The site on bacterial large ribosomal subunit protein uL18 poses a problem of mixed chemistry. Its exposed strands carry small, aliphatic and aromatic side chains, while the surrounding loops and helices carry charges of both signs. A binder, here a nanobody, has to cover this surface while compensating the polar groups that it takes away from water.

Target sequence: MPKVDRDKRRKIRHKRIRSNIRGTSNKPRVYVKKSNRHIYAQAIDDIHNETIAATSSLSPEIDEEVDNATIENAKKVGSLMASELLEEGYEKIVFDRGGYPYHGQVKALADQMREEGLDF

Starting nanobody: QVQLQESGGGLVQAGGSLRLSCAASGSIENMLFIGWYRQAPGKQRELLASILLGRYPQYADSVKDRFTISRDNAKNTVYLQINSLKPEDTAVYYCNSVEEVDDDYDEEYWGQGTQVTVSS

Backbone model:
């Protein structure tokens, strides 16, 4: 059996997701990317090919903690993204899970954005 | 393995400016994060400015009006323009980057630092 490449499978899933979602000026796409150390979120207007906001667990507003608290960092990233978008007047988004399963860090990020008031 | 080398520090009068450079031994175009930190004697290292996901600059509130991060991908170099310098800006300034390696893994690189000293 050929060896399964998890990154290639994630990218295939993400390509399928992208065929069904687009961000606009009124409803940007919030895209999640994660690695073994950090989680990233980017709000994108796909019509104008513009990044509206981005944040990560490397943000200056997030105190560095031991990496074993990755769920907590995902919540903080979700909170920072929501704060930036709401401050700029965005209320609705399209969530793009980046080809990752909707659980763990990805779910925690999304749940926090909803808790802060984003509609999706 | 990417190597980072800072330059451009030195002694400068209050109110002056410097441009710090961070030369990378490899491509910076695909870095998830490139940032400038500083550490003054007896203080914790602090993040000043970064380019997130290759295109989104972020700044600490303490420096956002005076510091500007930029890059030149062709030279694999990141810059920090530091203006209106104050004695409290005296510190060692470090360049840091985070590179995504295969399979959602990242590697973190640090330069050796460049000393900035601001006299009254």
């Amino acid at each position: 059996m050929p060896k399964v490449d998890r990154d290639k499978r994630r990218k295939i899933r993400h390509k399928r997701i992208r065929s069904n979602i687009r961000g606009t000026s009124n409803k940007p796409r919030v895209y999640v990317k994660k690695s073994n150390r950090h989680i990233y979120a980017q709000a994108i207007d796909d019509i104008h090919n513009e990044t509206i906001a981005a944040t990560s667990s490397l943000s200056p507003e997030i105190d560095e903690e031991v990496d074993n608290a990755t769920i907590e960092n995902a919540k903080k990233v979700g909170s920072l993204m929501a704060s930036e978008l709401l401050e700029e007047g965005y209320e609705k988004i399209v969530f793009d899970r980046g080809g990752y399963p909707y659980h763990g860090q990805v779910k925690a990020l999304a749940d926090q954005m909803r808790e802060e008031g984003l509609d999706f | 393995q990417v190597q980072l080398q800072e330059s451009g520090g030195g002694l400068v009068q209050a109110g002056g400016s410097l441009r710090l450079s961070c030369a990378a031994s490899g491509s910076i175009e695909n870095m998830l994060f490139i940032g400038w930190y500083r550490q003054a004697p007896g203080k914790q290292r602090e993040l000043l400015a970064s380019i997130l996901l290759g295109r989104y600059p972020q700044y600490a509130d303490s420096v956002k009006d005076r510091f500007t991060i930029s890059r030149d991908n062709a030279k694999n170099t990141v810059y920090l323009q530091i203006n209106s310098l104050k004695p409290e800006d005296t510190a060692v300034y470090y360049c840091n980057s985070v590179e995504e390696v295969d399979d959602d893994y990242d590697e973190e690189y640090w330069g050796q630092g460049t000393q900035v000293t601001v006299s009254s």

All structures and binding effects here are computed, and none has been tested by experiment. Residues are numbered sequentially along each chain, not by an antibody scheme. Target residues are labelled as such, and all others belong to the nanobody, whose binding loops are CDR1, CDR2 and CDR3.

## Candidate 1

Q: Asp106 in CDR3 hydrogen-bonds to target Ser35 and Asn36 and forms a salt bridge with target Arg37. Does Asp106 to Lys make a better binder than the starting design?

A: No, it is predicted to be a far poorer binder and is dropped. No reliable pose emerges. Reversing the charge probably replaces attraction to target Arg37 with repulsion.

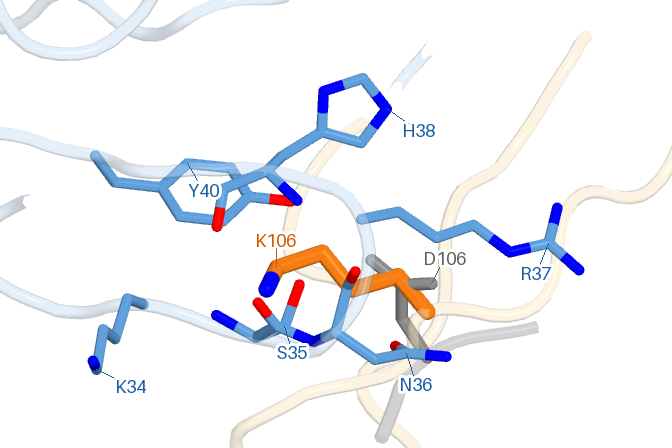
Asp106 to Lys, overlaid on the earlier pose, with the old side chain gray, the new one orange and target residues including Ser35 and Arg37 blue. Only one of the repeated predictions is pictured each time, with dashes for its possible hydrogen bonds; the text counts only contacts that most of the models share.

## Candidate 2

Q: Leu32 in CDR1 rests against target Lys33 and Tyr40. Is binding gained or reduced with Leu32 to Ile?

A: Predicted binding is reduced, so leucine stays. Isoleucine branches closer to the backbone, but without a dependable pose the cause is unclear.

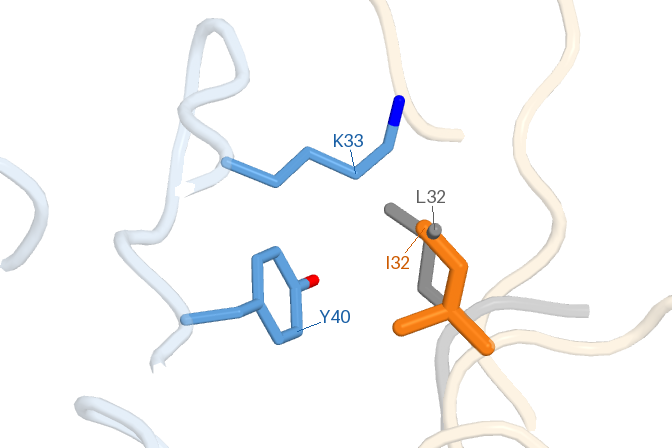
Leu32 to Ile beside target Lys33 and Tyr40.

## Candidate 3

Q: Phe33 touches target Leu58, Tyr56 lies on target Ala53 and Ala54, and Glu100 pairs with target Lys33. Is combining Phe33 to Tyr, Tyr56 to His and Glu100 to Tyr an upgrade?

A: No, a large predicted downgrade, and the starting design stands. The binder cannot be placed with confidence. Removing the salt bridge may contribute, but the effects cannot be separated.

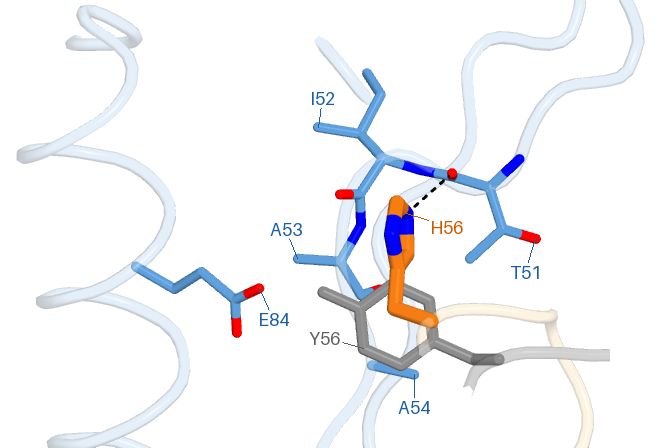
Tyr56 to His near target Ala53 and Ala54.

## Candidate 4

Q: Tyr56 in CDR2 covers target Ala53 and Ala54. Is the Tyr56 to Phe version a better binder?

A: Yes, it is predicted to be better and becomes the best design so far. The ring now also reaches target Thr51 and Ile52, and CDR3 gains hydrogen bonds to target His38 and Tyr40, though some packing elsewhere is lost. Without its hydroxyl, the ring probably settles more easily against this largely nonpolar strand.

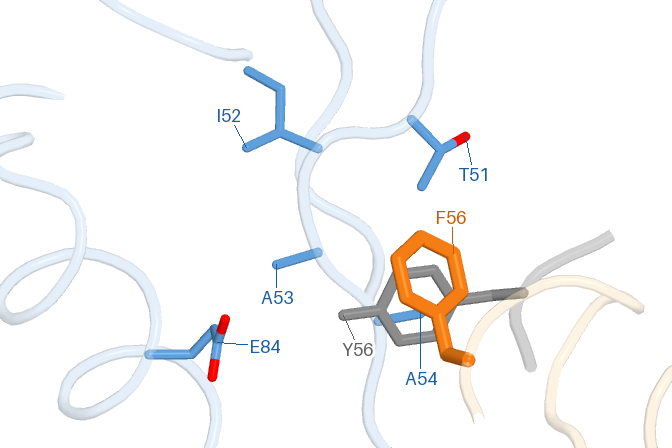
Tyr56 to Phe along target Thr51 through Ala54.

## Candidate 5

Q: In CDR3, Asp103 touches target Lys11 and Asp104 touches target Asp7, while Asp106 bonds with target Lys33, Ser35, Asn36 and Tyr40. Is binding gained or reduced with Asp103 to Glu, Asp104 to Thr and Asp106 to Ser?

A: Greatly reduced in the prediction, so none is kept. No trustworthy pose is found. Removing two negative charges beside a basic patch is a plausible cause.

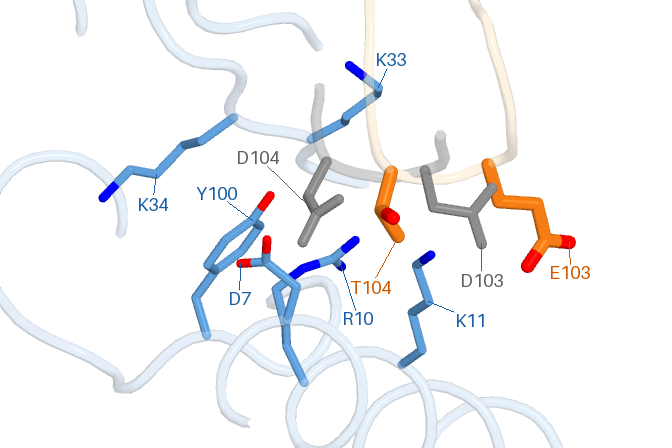
Asp103 to Glu and Asp104 to Thr, overlaid on the earlier pose near target Asp7, Arg10 and Lys11.

## Candidate 6

Q: Phe56 covers target Thr51 through Ala54, Asp106 holds the target's Ser35 loop, and Glu108 hydrogen-bonds to target His38. Are Phe56 to Tyr, Asp106 to Pro and Glu108 to Leu together an upgrade?

A: No, a steep computed downgrade, and they are discarded. The pose is uncertain. Proline and leucine side chains cannot replace the acids' hydrogen bonds, which may compound the cost of restoring tyrosine.

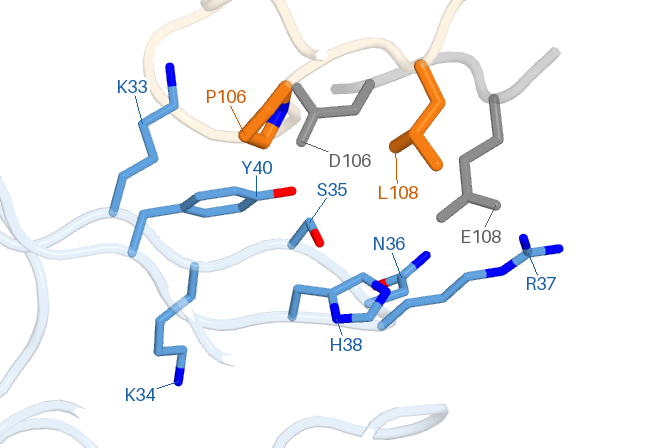
Asp106 to Pro and Glu108 to Leu near target Ser35, Arg37 and His38.

## Candidate 7

Q: Arg55 in CDR2 hydrogen-bonds to the backbone of target Thr51. Does Arg55 to Phe improve on the best design so far?

A: No, it is expected to bind more poorly, and arginine stays. Phenylalanine finds no lasting contact, and the CDR3 hydrogen bonds to target His38 and Tyr40 disappear. The target backbone here likely needs a hydrogen-bond donor.

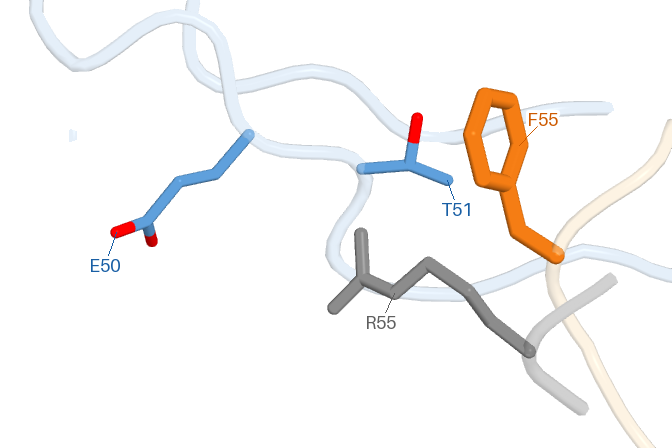
Arg55 to Phe beside target Glu50 and Thr51.

## Candidate 8

Q: Leu52 nestles among target Tyr40, Ala54, Thr55 and Ser56, Phe56 covers target Thr51 through Ala54, and Asp106 holds the target's Ser35 loop. Is binding gained or reduced with Leu52 to Ile, Phe56 to Trp and Asp106 to Pro?

A: Modelled binding is sharply reduced, and the set is dropped. No convincing pose remains. Altered packing shapes and the missing carboxylate could each contribute.

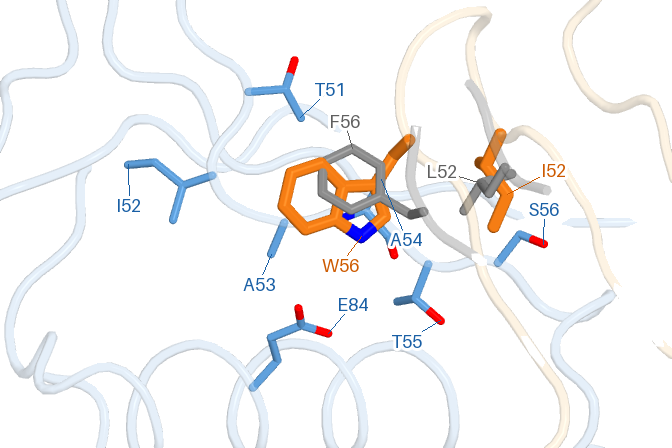
Phe56 to Trp and Leu52 to Ile along target Thr51 through Ser56.

## Candidate 9

Q: Arg55 bonds to target Thr51, Phe56 lies along the same strand, and Tyr59 grazes target Pro60. Is combining Arg55 to Leu, Phe56 to Tyr and Tyr59 to Asn an upgrade?

A: No, a large predicted downgrade, so none carries forward. Leu55 loses the backbone bond, and Asn59 remains peripheral. Tyr56 gains a hydrogen bond to target Glu84 but leaves target Thr51 and Ile52. A looser hold on the strand probably outweighs the new bond.

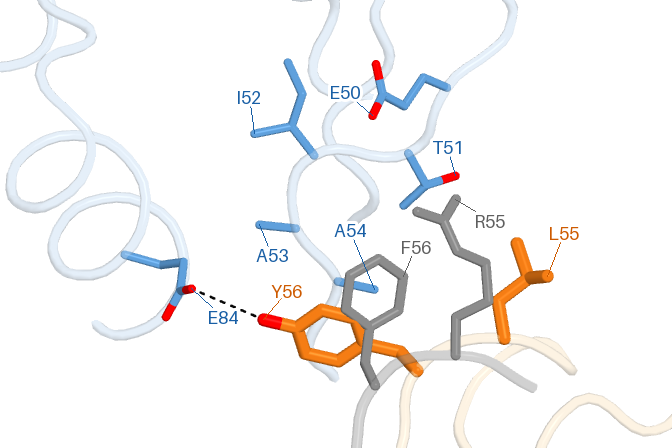
Phe56 to Tyr and Arg55 to Leu near target Thr51, Ala53 and Glu84.

## Candidate 10

Q: The Phe56 ring spans target Thr51 through Ala54. Does Phe56 to Ile give a better binder?

A: No, a poorer one by prediction, and phenylalanine stays. Isoleucine touches target Thr51 and Ala54 but misses the residues between them. Being nonpolar seems insufficient, since a flat ring covers more of this strand.

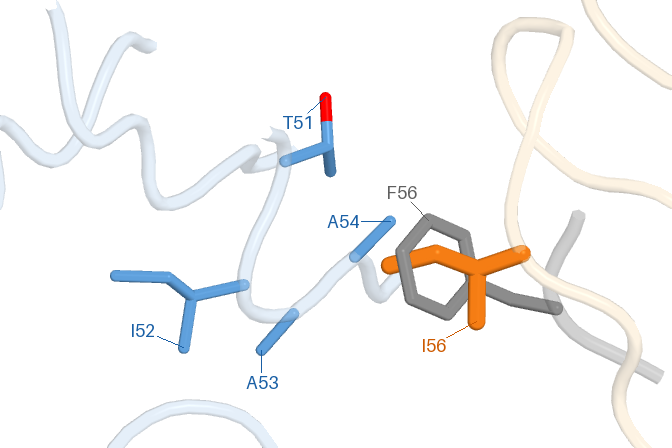
Phe56 to Ile against target Thr51 through Ala54.

## Candidate 11

Q: With Phe56 in place, Leu32 contacts only target Tyr40. Is binding gained or reduced with Leu32 to Ile now?

A: Neither; predicted binding is about the same, and leucine is retained. Isoleucine preserves the contact, although Glu108 loses its bond to target His38. Comparison with candidate 2 suggests that an edit's cost depends on the rest of the interface.

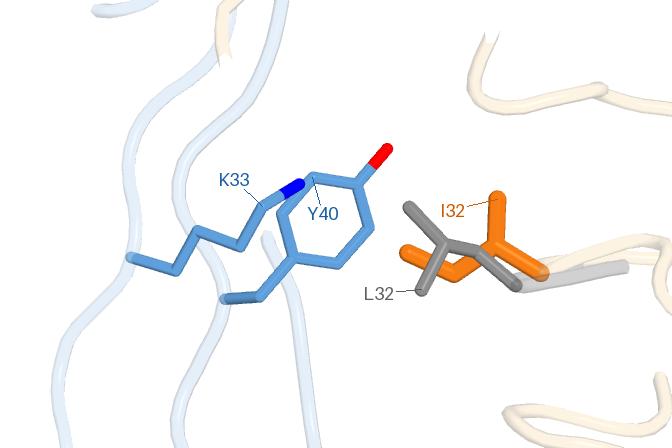
Leu32 to Ile near target Lys33 and Tyr40.

## Candidate 12

Q: Tyr59 brushes target Pro60, Val98 lightly meets target Tyr40 and Leu58, and Tyr105 rests on target Asn36. Do Tyr59 to Met, Val98 to Leu and Tyr105 to Lys amount to an upgrade?

A: No, a computed downgrade, and they are set aside. Leu98 presses against target Leu58, but Met59 has no stable partner and Lys105 hardly reaches target Asn36. The binder shifts, pulling Phe56 off target Ile52 and Ala53, which may cost more than Leu98 adds.

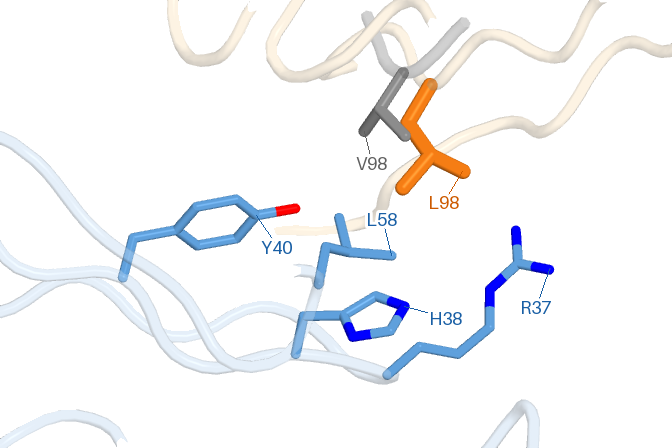
Val98 to Leu near target Tyr40 and Leu58.

## Candidate 13

Q: Leu32, Leu52 and Asp106 all contact target Tyr40, the last through a hydrogen bond. Do Leu32 to Ile, Leu52 to Val and Asp106 to Phe make a better binder?

A: No, it is predicted to be far poorer and is not kept. Its placement is unreliable. Valine shortens a packing side chain and phenylalanine brings nonpolar bulk to a polar loop, so either could be responsible.

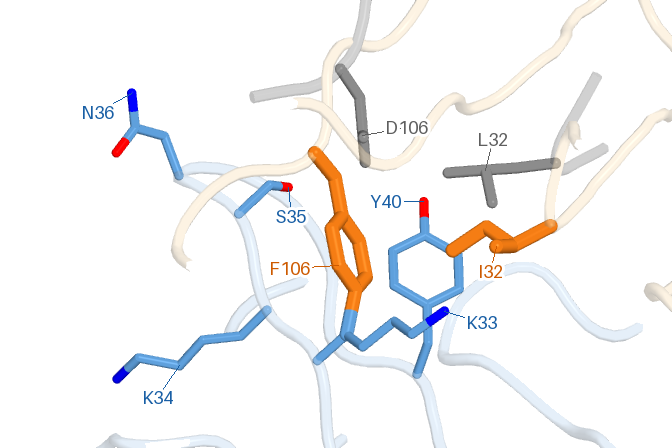
Asp106 to Phe and Leu32 to Ile near target Lys33, Ser35 and Tyr40.

## Candidate 14

Q: Gln58 in CDR2 leans on target Pro60. Is binding gained or reduced with Gln58 to Arg?

A: Gained, by prediction, and this becomes the best design so far. Arginine keeps the proline contact and adds salt bridges to target Glu61 and Glu84. Its reach and positive charge likely suit this acidic edge, outweighing the loss of the bond from Glu108 to target His38.

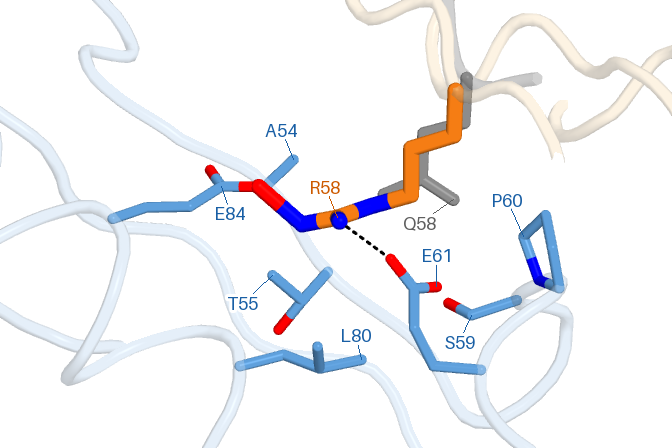
Gln58 to Arg near target Pro60, Glu61 and Glu84.

## Candidate 15

Q: Leu52 in CDR2 sits among target Tyr40, Ala54, Thr55 and Ser56. Is Leu52 to Ala an upgrade?

A: No, a large modelled downgrade, so leucine stays. Alanine only skims target Ala54. Its methyl group probably leaves a gap that new packing by Leu53 and Val98 cannot make up for.

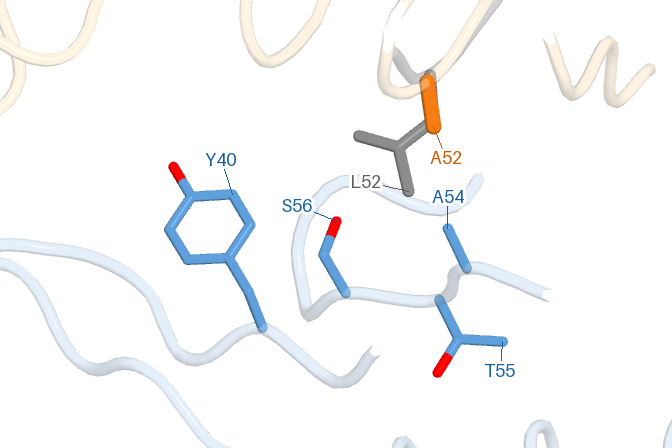
Leu52 to Ala among target Tyr40, Ala54, Thr55 and Ser56.

## Candidate 16

Q: Pro57 has no persistent target contact. Asp104 lies against target Asp7, Asp106 hydrogen-bonds to target Ser35 and Tyr40, and both bond to target Asn36 through their backbones. Do Pro57 to Lys, Asp104 to Glu and Asp106 to Glu make a better binder?

A: Yes, it is predicted to be better, and all three are kept. The hydrogen bonds survive, and Glu106 adds packing against target Tyr40. Lys57 finds no regular partner, and Glu104 remains near the like-charged target Asp7. Framework residues Tyr37 and Gln44 gain contacts with target Glu64 and Glu65, respectively. Extra reach with the same charge may help, but no single edit can be credited.

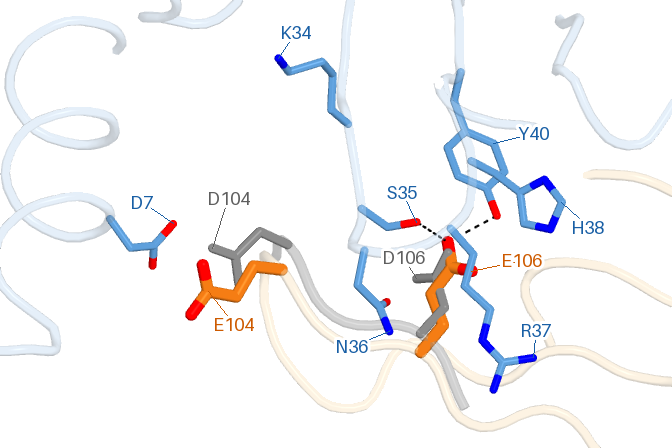
Asp104 to Glu and Asp106 to Glu near target Asp7, Ser35, Asn36 and Tyr40.

## The resulting design

Candidate 16 is the best overall and is predicted to bind far better than the start. It carries Tyr56 to Phe, Pro57 to Lys, Gln58 to Arg, Asp104 to Glu and Asp106 to Glu.

Final nanobody: QVQLQESGGGLVQAGGSLRLSCAASGSIENMLFIGWYRQAPGKQRELLASILLGRFKRYADSVKDRFTISRDNAKNTVYLQINSLKPEDTAVYYCNSVEEVDDEYEEEYWGQGTQVTVSS

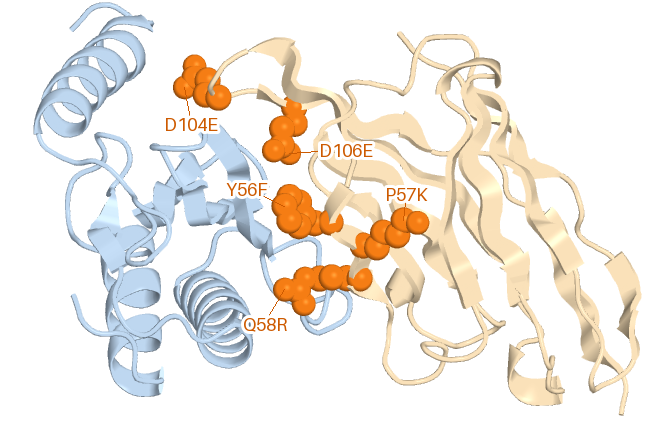
The final complex, with the target pale blue, the binder pale orange and side chains that differ from the start as orange spheres.

In CDR2, the predictions favor a full-sized leucine at position 52 and phenylalanine at 56 against the target's strands. Beside these, they favor Arg55 as a donor to the backbone of target Thr51, and Arg58 as a partner for target Glu61 and Glu84.

They also favor an acidic CDR3 facing target Arg10, Lys11, Lys33 and Arg37. The clearest case is position 106, where Asp or Glu hydrogen-bonds to target Ser35 and Tyr40. Every candidate without an acid there fares far worse, although only lysine is tried alone.

The edits to avoid, as modelled, are shrinking Leu52, removing the donor at 55, replacing Phe56 with tyrosine or isoleucine, and reversing the charge at 106.